The binder covers a largely helical surface on a plasmid pRiA4b Orf3-like domain-containing protein from Candidatus Pacearchaeota, where hydrophobic and aromatic side chains lie among charged ones. It is a 63-residue minibinder with three helices.

Target sequence: MDNIPEITLEKLNELEAQTEDKFIKSLIESLKKKITLPKRNEFYETLDFERILTLVEKEKNRRSLKEAEKSIKEEKLFVLKVSRVNYGKKTKTIEVKGDAPLSSLSGDIQDAFDLEPMHLYEFEIGKYKFGPECDEWEEIFDILDNYRLDAAISFAGLNQGDKIGFLYDFGDNIRFKIEILDIRNAGNKNEQ

Starting binder: NFTREEKKALLAFEKFFLWVLQNPDASSEEVRKVFEKIETVVKKEGNERVEKALKALEKIIFQ

Structure prediction before any mutation:
């Protein structure tokens, strides 16, 4: 028999009880949460799946240097409503340019919410996950995230009303909800 | 608290576990190949806490 045996919650509880190591206990607790999740194809987000796939393919083609055209939305400002999950009603507005990579928002959120820097992060749009390039782990994450994509995709591919999940610091599990409120022309401001 | 490198490994281990659950028809050889890639990264980093946790993960997955 070449298949992996079924992994049960009972087995995880037994292994957790056999260790005093805090790191291993933390791992097992996280695994117990995963074993109780619905099967993979139970429900998908309401976000247009085909539109997201089209944006990913368009971004890949643009990077090939064979298609140097930029969308008009790259020059626009995207107005984002960002709120931290389970942290009161604090909401912040963040503005990003359409040509900014999705990954740059991690830094903006860290600054806006005064977070400790230098932690891993993950964005979620529909069923897709977008993470940083991670040289030592890159190949592994490409395999493990069936829908994991490079967070270098720009905001120009997103639309008003799109919703983005953001997870920062996997040990502390700091979560945010992000909504694109508006896409507008960049206002001119006095240089000061 | 866990170090930044330890948190990366924890994420990788959680993702590997979820990947195994989501691919029940994968052969143990296929699963072992992915585990070995994880093991290579862990051994390069040399963190004993993470190495112990990887052995625990191995018992969880392959038993």
């Amino acid at each position: 028999m070449d298949n992996i045996p079924e992994i049960t919650l009972e087995k995880l509880n037994e292994l957790e009880a056999q260790t005093e190591d805090k790191f291993i206990k933390s791992l097992i607790e996280s695994l117990k949460k995963k074993i109780t999740l619905p099967k993979r194809n139970e429900f998908y987000e309401t976000l247009d799946f085909e539109r997201i796939l089209t944006l990913v393919e368009k971004e890949k083609n643009r990077r090939s240097l064979k298609e140097a055209e930029k969308s008009i939305k790259e020059e626009k400002l995207f107005v984002l409503k960002v709120s931290r999950v389970n942290y009161g009603k604090k909401t912040k507005t963040i503005e990003v340019k359409g040509d900014a990579p999705l990954s740059s928002l991690s830094g903006d959120i860290q600054d806006a919410f005064d977070l400790e820097p230098m932690h891993l992060y993950e964005f979620e749009i529909g069923k897709y996950k977008f993470g940083p390039e991670c040289d030592e782990w890159e190949e592994i994450f490409d395999i493990l995230d069936n829908y994991r994509l490079d967070a270098a995709i720009s905001f120009a591919g997103l639309n008003q009303g799109d919703k983005i999940g953001f997870l920062y610091d996997f040990g502390d599990n700091i979560r945010f909800k992000i909504e694109i409120l508006d896409i507008r022309n960049a206002g001119n401001k006095n240089e000061q | 608290n866990f170090t930044r490198e330890e948190k990366k490994a924890l994420l990788a281990f959680e993702k590997f576990f979820l990947w195994v659950l989501q691919n029940p028809d994968a052969s143990s050889e296929e699963v072992r190949k992915v585990f070995e890639k994880i093991e290579t990264v862990v051994k390069k980093e040399g963190n004993e806490r993470v190495e112990k946790a990887l052995k625990a993960l191995e018992k969880i997955i392959f038993q």

All structures and changes in binding described here are computed, and none has been checked by experiment. Each step edits the binder and is compared with the incumbent, the best design so far. Edits made together share one outcome.

Step 1. Is predicted binding diminished in the Lys7→Glu/Lys15→Tyr variant? On the first helix, Lys7 forms a salt bridge with target Asp169, and Lys15 with target Glu122 and Asp145.

Prediction: yes, greatly diminished, with no reliable pose. Tyrosine cannot replace lysine's charge between two acids, which may contribute.

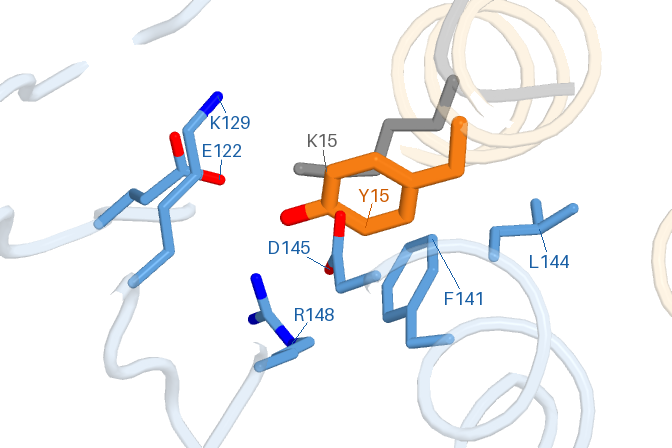
Lys15→Tyr overlaid on the incumbent's pose near target Glu122 and Asp145, with the old side chain gray, the new orange and the target blue. Each close-up shows one of several predicted models, with close polar atoms joined by dashes; the text counts only contacts that most of the models share.

Step 2. Is the Asn1→Ser/Lys7→Glu/Asp25→Glu variant expected to hold onto the target as well as before? Lys7 pairs with target Asp169. In the loops, Asn1 has no lasting contact and Asp25 grazes target Asn3.

Prediction: yes, and far better, so this becomes the incumbent. Glu7 hydrogen-bonds to the backbone of target Leu120, while the loop edits add no contacts of their own. That bond may help, and Glu7's presence here casts suspicion on Tyr15 in step 1.

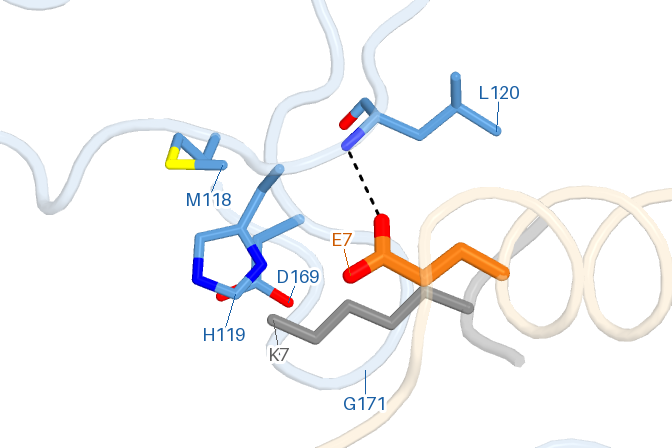
Lys7→Glu near target His119, Leu120 and Asp169.

Step 3. Would Ala12→Ile/Ala26→Leu disrupt modelled binding? Ala12 sits against target Trp137 and Phe141, and loop residue Ala26 brushes target Asn3 and Ile4.

Prediction: yes, binding is weakened. Both larger residues keep the same partners, so the contacts offer no clear explanation.

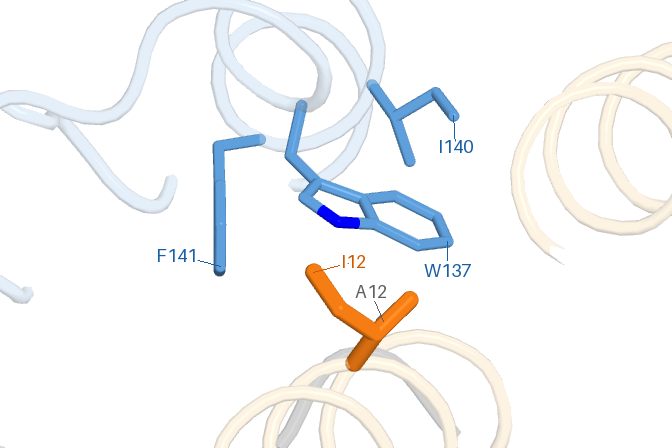
Ala12→Ile beside target Trp137 and Phe141.

Step 4. Is the Glu7→Tyr/Ala53→Met variant predicted to bind less well than the incumbent? Glu7 bonds to target Leu120's backbone, and Ala53, on the third helix, meets target Phe23.

Prediction: yes, much less well, and no dependable pose emerges. Losing the carboxylate or crowding target Phe23 could be responsible.

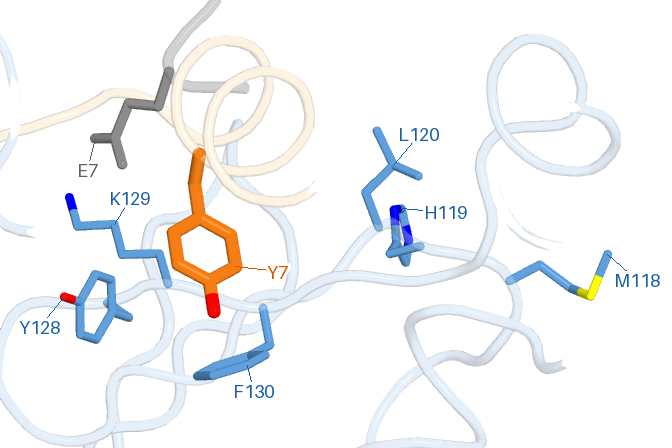
Glu7→Tyr near target His119 and Leu120.

Step 5. Is computed binding diminished in the Val20→Leu/Lys52→Phe variant? Val20 contacts target Ile4, while Lys52 pairs with target Asp21 and touches target Ile24.

Prediction: yes, sharply. The pose shifts, Leu20 has no steady partner, and Phe52 keeps only Ile24. Binder Phe17 also leaves target Lys34 and Ile35, suggesting that the added bulk unseats the first helix.

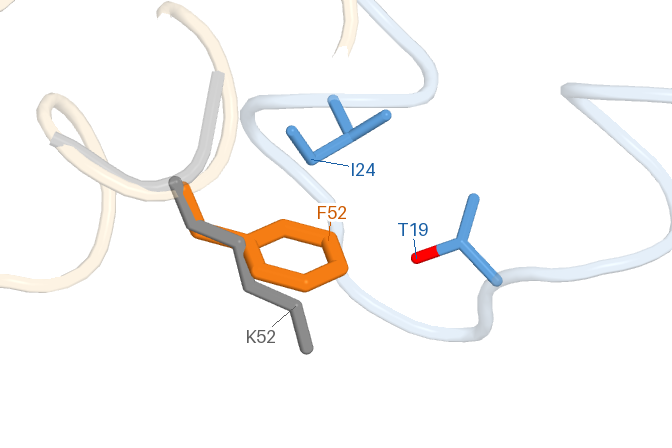
Lys52→Phe near target Thr19 and Ile24, with the old binder overlaid on the new pose.

Step 6. Is the Ala12→Glu/Phe17→Leu/Lys37→Ser variant predicted to hold on as well as before? Ala12 faces target Trp137 and Phe141; Phe17 spans target Ile7, Leu31, Lys34 and Ile35; Lys37 lies along target Ile140 and Ile143.

Prediction: no, it holds on far less well, without a trustworthy pose. A charge against aromatic rings and two shortened side chains could each spoil hydrophobic packing.

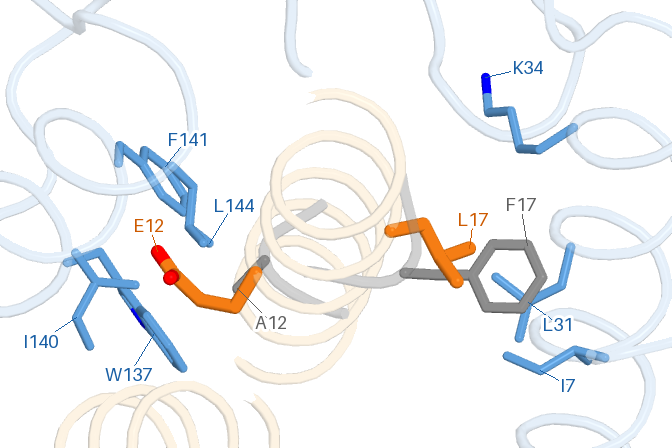
Phe17→Leu and Ala12→Glu overlaid on the incumbent's pose near target Leu31, Trp137 and Phe141.

Step 7. Would Lys8→Val/Leu18→Asp disrupt predicted binding? Lys8 rests on target Cys134 and Trp137, and Leu18 on target Lys34.

Prediction: yes, binding suffers. Val8 touches target Glu136 and Trp137, and Asp18 gains a salt bridge to target Lys34. However, binder Lys15 loses its bridge to target Asp145, and binder Val20 leaves target Ile4. These losses may outweigh the new pair.

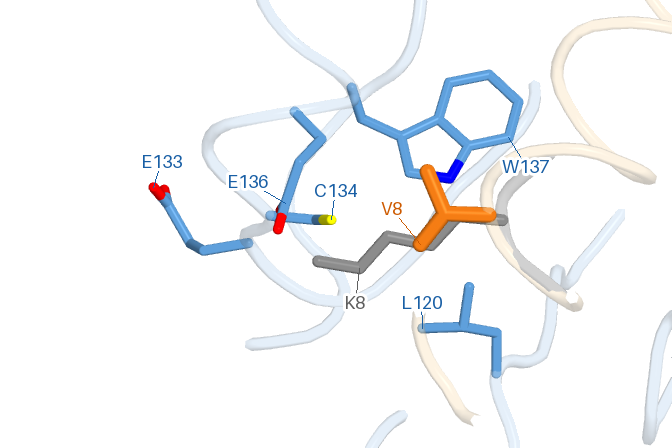
Lys8→Val near target Cys134, Glu136 and Trp137.

Step 8. Would the Leu11→Lys/Glu25→Ile/Glu45→Ala variant be expected to bind less well than the incumbent? Leu11 contacts target Phe141 and Phe170, and Glu25 skims target Asn3. Glu45 hydrogen-bonds to target Trp137, close to the like charge of target Glu136.

Prediction: yes, much less well. Lys11 retains only Phe170, Ile25 reaches target Phe49, and Ala45 has no stable contact. Placing a charge in an aromatic patch and losing the hydrogen bond are both plausible costs.

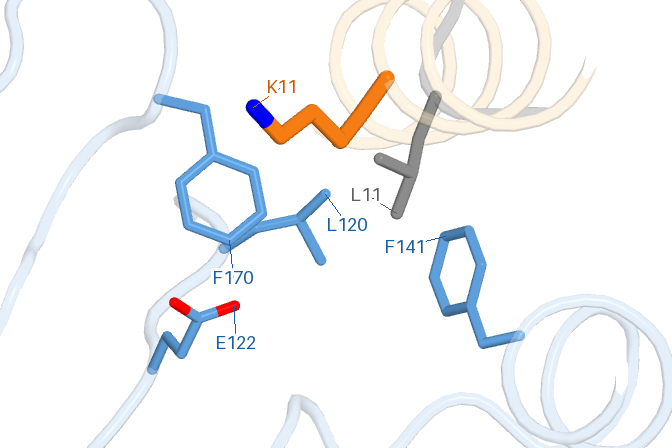
Leu11→Lys beside target Phe141 and Phe170.

Step 9. Is modelled binding diminished with Leu10→Val/Lys37→Tyr/Glu45→Tyr? Leu10 touches target Phe23 and Leu27. On the second helix, Lys37 meets target Ile140 and Ile143, and Glu45 bonds to target Trp137.

Prediction: yes, severely, leaving the pose uncertain. Valine may be too short, or the tyrosines too bulky.

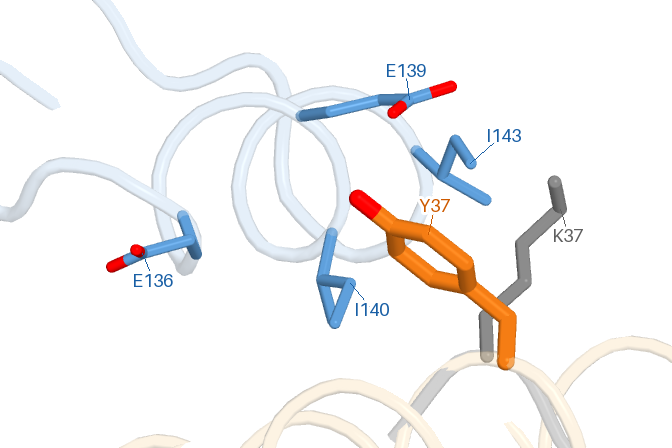
Lys37→Tyr overlaid on the incumbent's pose near target Ile140 and Ile143.

Step 10. Is the Glu14→Met/Phe16→Trp variant expected to hold on as well as before? Glu14 hydrogen-bonds to target Ser30, and Phe16 leans on target Leu144.

Prediction: no, it holds on far less well and finds no convincing pose. Methionine is a poor partner for a hydroxyl, and tryptophan may not fit.

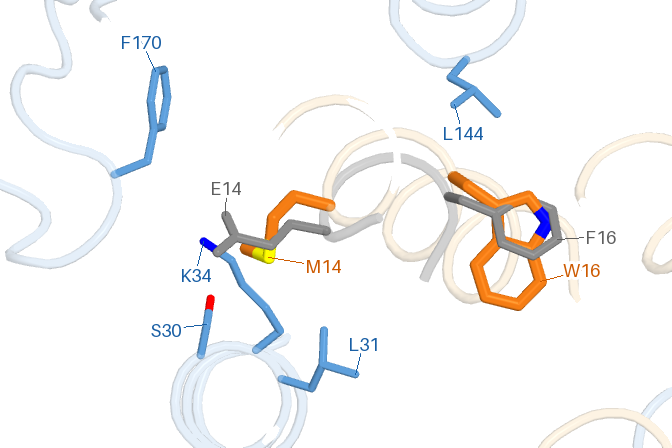
Glu14→Met and Phe16→Trp overlaid on the incumbent's pose near target Ser30 and Leu144.

Step 11. Would Lys15→Val/Trp19→Leu/Val31→Ala disrupt computed binding? Lys15 bridges target Glu122 and Asp145, Trp19 covers target Leu144, and Val31 touches target Ile4.

Prediction: yes, heavily, with no reliable placement. All three side chains shrink. As in step 1, position 15 loses its charge, which suggests, without isolating it, that the lysine matters.

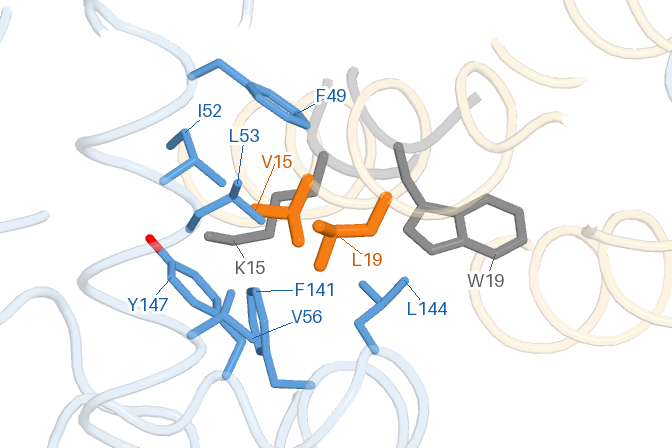
Lys15→Val and Trp19→Leu near target Phe141, Leu144 and Tyr147.

Step 12. Is the Glu6→Gly/Lys59→Ser variant predicted to bind less well than the incumbent? Glu6 lies against target Phe23, and Lys59 against target Leu15.

Prediction: yes, far less well. Neither replacement keeps a steady contact, and binder Leu10 loses target Leu27. The long charged side chains probably supply useful packing through their carbon stems, and glycine may also loosen the helix.

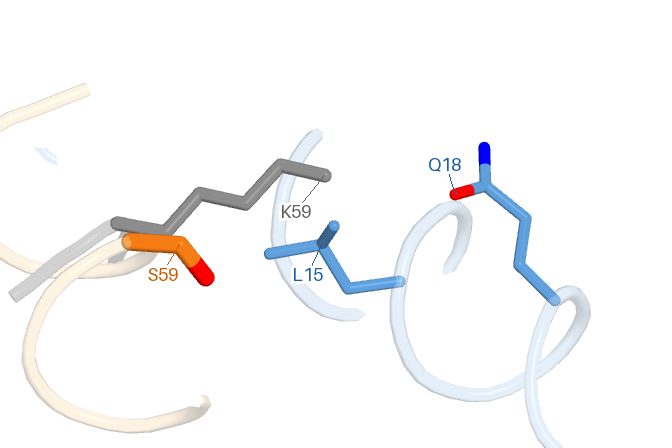
Lys59→Ser near target Leu15 and Gln18.

Step 13. Is predicted binding diminished in the Ala26→Gly/Lys59→Glu variant? Ala26 lightly touches target Asn3 and Ile4, and Lys59 rests on target Leu15.

Prediction: yes, greatly. Glu59 still reaches Leu15 and Gly26 stays marginal, so the contacts do not explain the drop. Reversed charge or a floppier loop might.

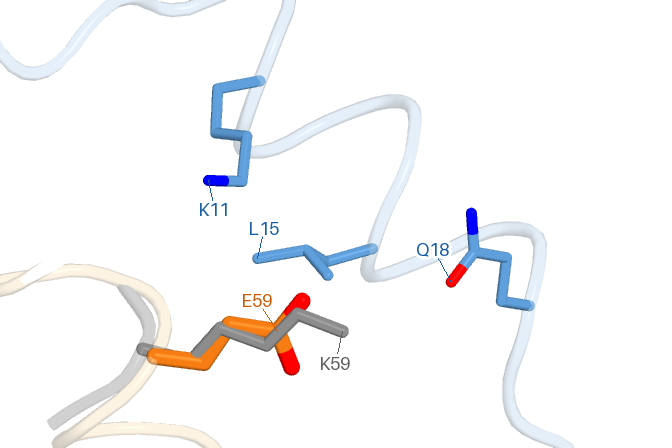
Lys59→Glu near target Lys11, Leu15 and Gln18.

Step 14. Does Leu11→Asn/Pro24→Leu preserve the binder's modelled hold? Leu11 sits against target Phe141 and Phe170, while loop residue Pro24 grazes target Asn3.

Prediction: no, the hold is much weaker and the pose undetermined. A short polar amide probably suits those rings poorly, though losing proline could also unsettle the loop.

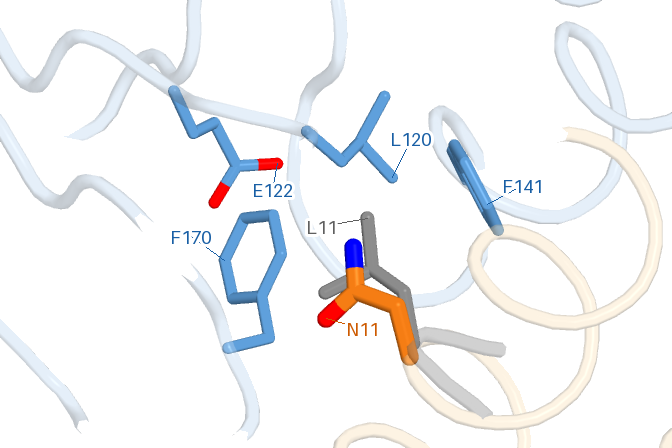
Leu11→Asn overlaid on the incumbent's pose near target Phe141 and Phe170.

Step 15. Would Leu11→Met/Val31→Thr disrupt predicted binding? Leu11 contacts target Phe141 and Phe170, and Val31 contacts target Ile4.

Prediction: no, it enhances binding, and this becomes the incumbent. Met11 keeps both rings and adds target Leu120 and Tyr147, while Thr31 stays on Ile4. Binder Glu14 gains a salt bridge to target Lys34, although binder Lys52 loses its bridge to target Asp21. Flexible and nonpolar, methionine may fill the patch better than leucine, lysine or asparagine, but it is not tested alone.

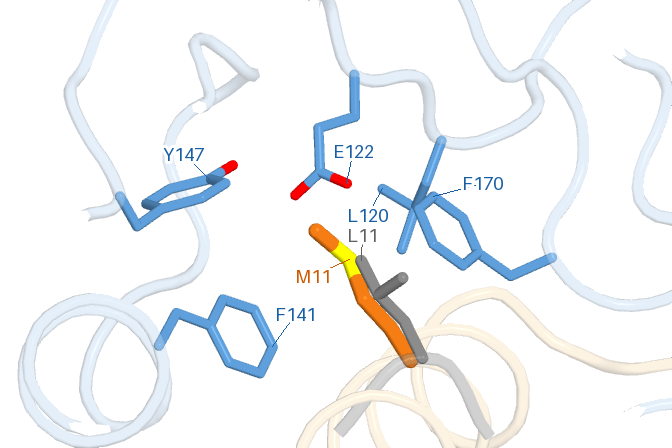
Leu11→Met among target Leu120, Phe141, Tyr147 and Phe170.

Step 16. Would the Phe13→Trp/Glu14→Leu variant be expected to bind less well than the incumbent? Phe13 meets target Leu27, and Glu14 engages target Ser30 and Lys34.

Prediction: yes, far less well, with no credible pose. Leucine can form neither of glutamate's polar bonds, and the larger ring may add crowding.

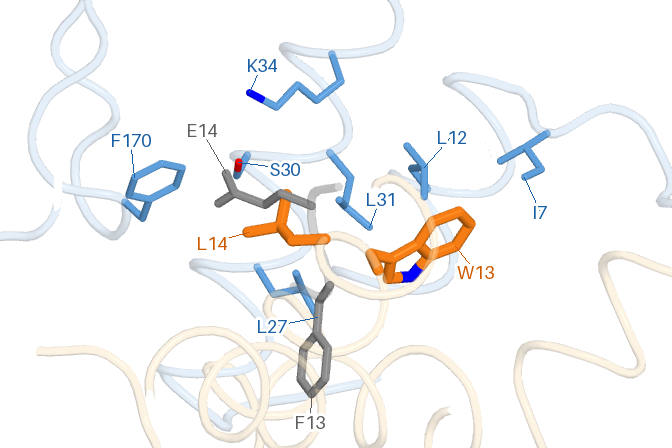
Glu14→Leu and Phe13→Trp overlaid on the incumbent's pose near target Leu27, Ser30 and Lys34.

Step 17. Is computed binding diminished with Glu14→Gln/Trp19→Tyr/Val42→Leu? Glu14 bonds to target Ser30 and Lys34, Trp19 covers target Leu144, and Val42 touches target Trp137.

Prediction: yes, greatly. Gln14 keeps the Ser30 hydrogen bond and adds one to target Phe170's backbone, but the salt bridge is gone. Tyr19 stays on Leu144, while Leu42 moves to target Ile140. Every replacement at position 14 removes the charge and fares badly, so the acid may matter, though other edits always accompany it.

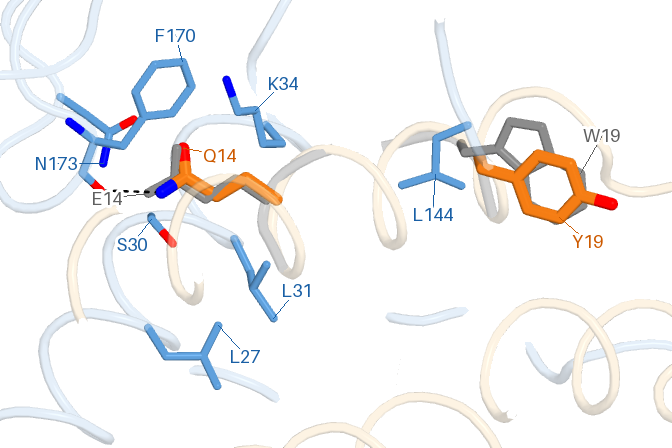
Glu14→Gln and Trp19→Tyr near target Ser30, Lys34, Leu144 and Phe170.

The best design overall comes from step 15 and carries Asn1→Ser/Lys7→Glu/Leu11→Met/Asp25→Glu/Val31→Thr. It is predicted to bind far better than the starting binder, with a confidently modelled interface.

Final binder: SFTREEEKALMAFEKFFLWVLQNPEASSEETRKVFEKIETVVKKEGNERVEKALKALEKIIFQ

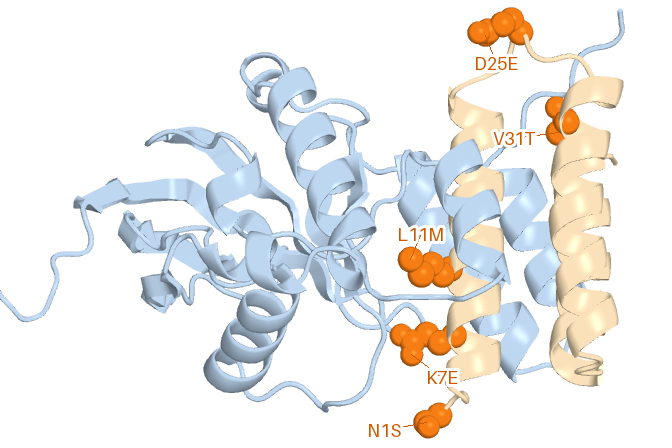
The final complex, with the target pale blue, the binder pale orange and side chains that differ from the start as orange spheres.

The predictions favor a binder whose first helix carries a closely fitted hydrophobic face. That means methionine at 11 among target Leu120, Phe141, Tyr147 and Phe170, and small alanine at 12 against target Trp137 and Phe141. Binder Phe13 and Phe17 cover the target's Leu27 and Leu31 side, while Phe16 and Trp19 cover target Leu144. The other helices add compact support, with binder Thr31 on target Ile4, Val42 on target Trp137 and Ala53 on target Phe23.

Around this face, the predictions favor binder Glu7 by target His119 and Leu120, Glu14 by target Ser30 and Lys34, and Lys15 between target Glu122 and Asp145. They also favor keeping the long side chains of binder Glu6 and Lys59 over target Phe23 and Leu15. They disfavor polar residues at 11 or 12, loss of charge at 14 or 15, and extra bulk where small residues already fit. Because the edits come in groups, each preference for a single position remains an inference.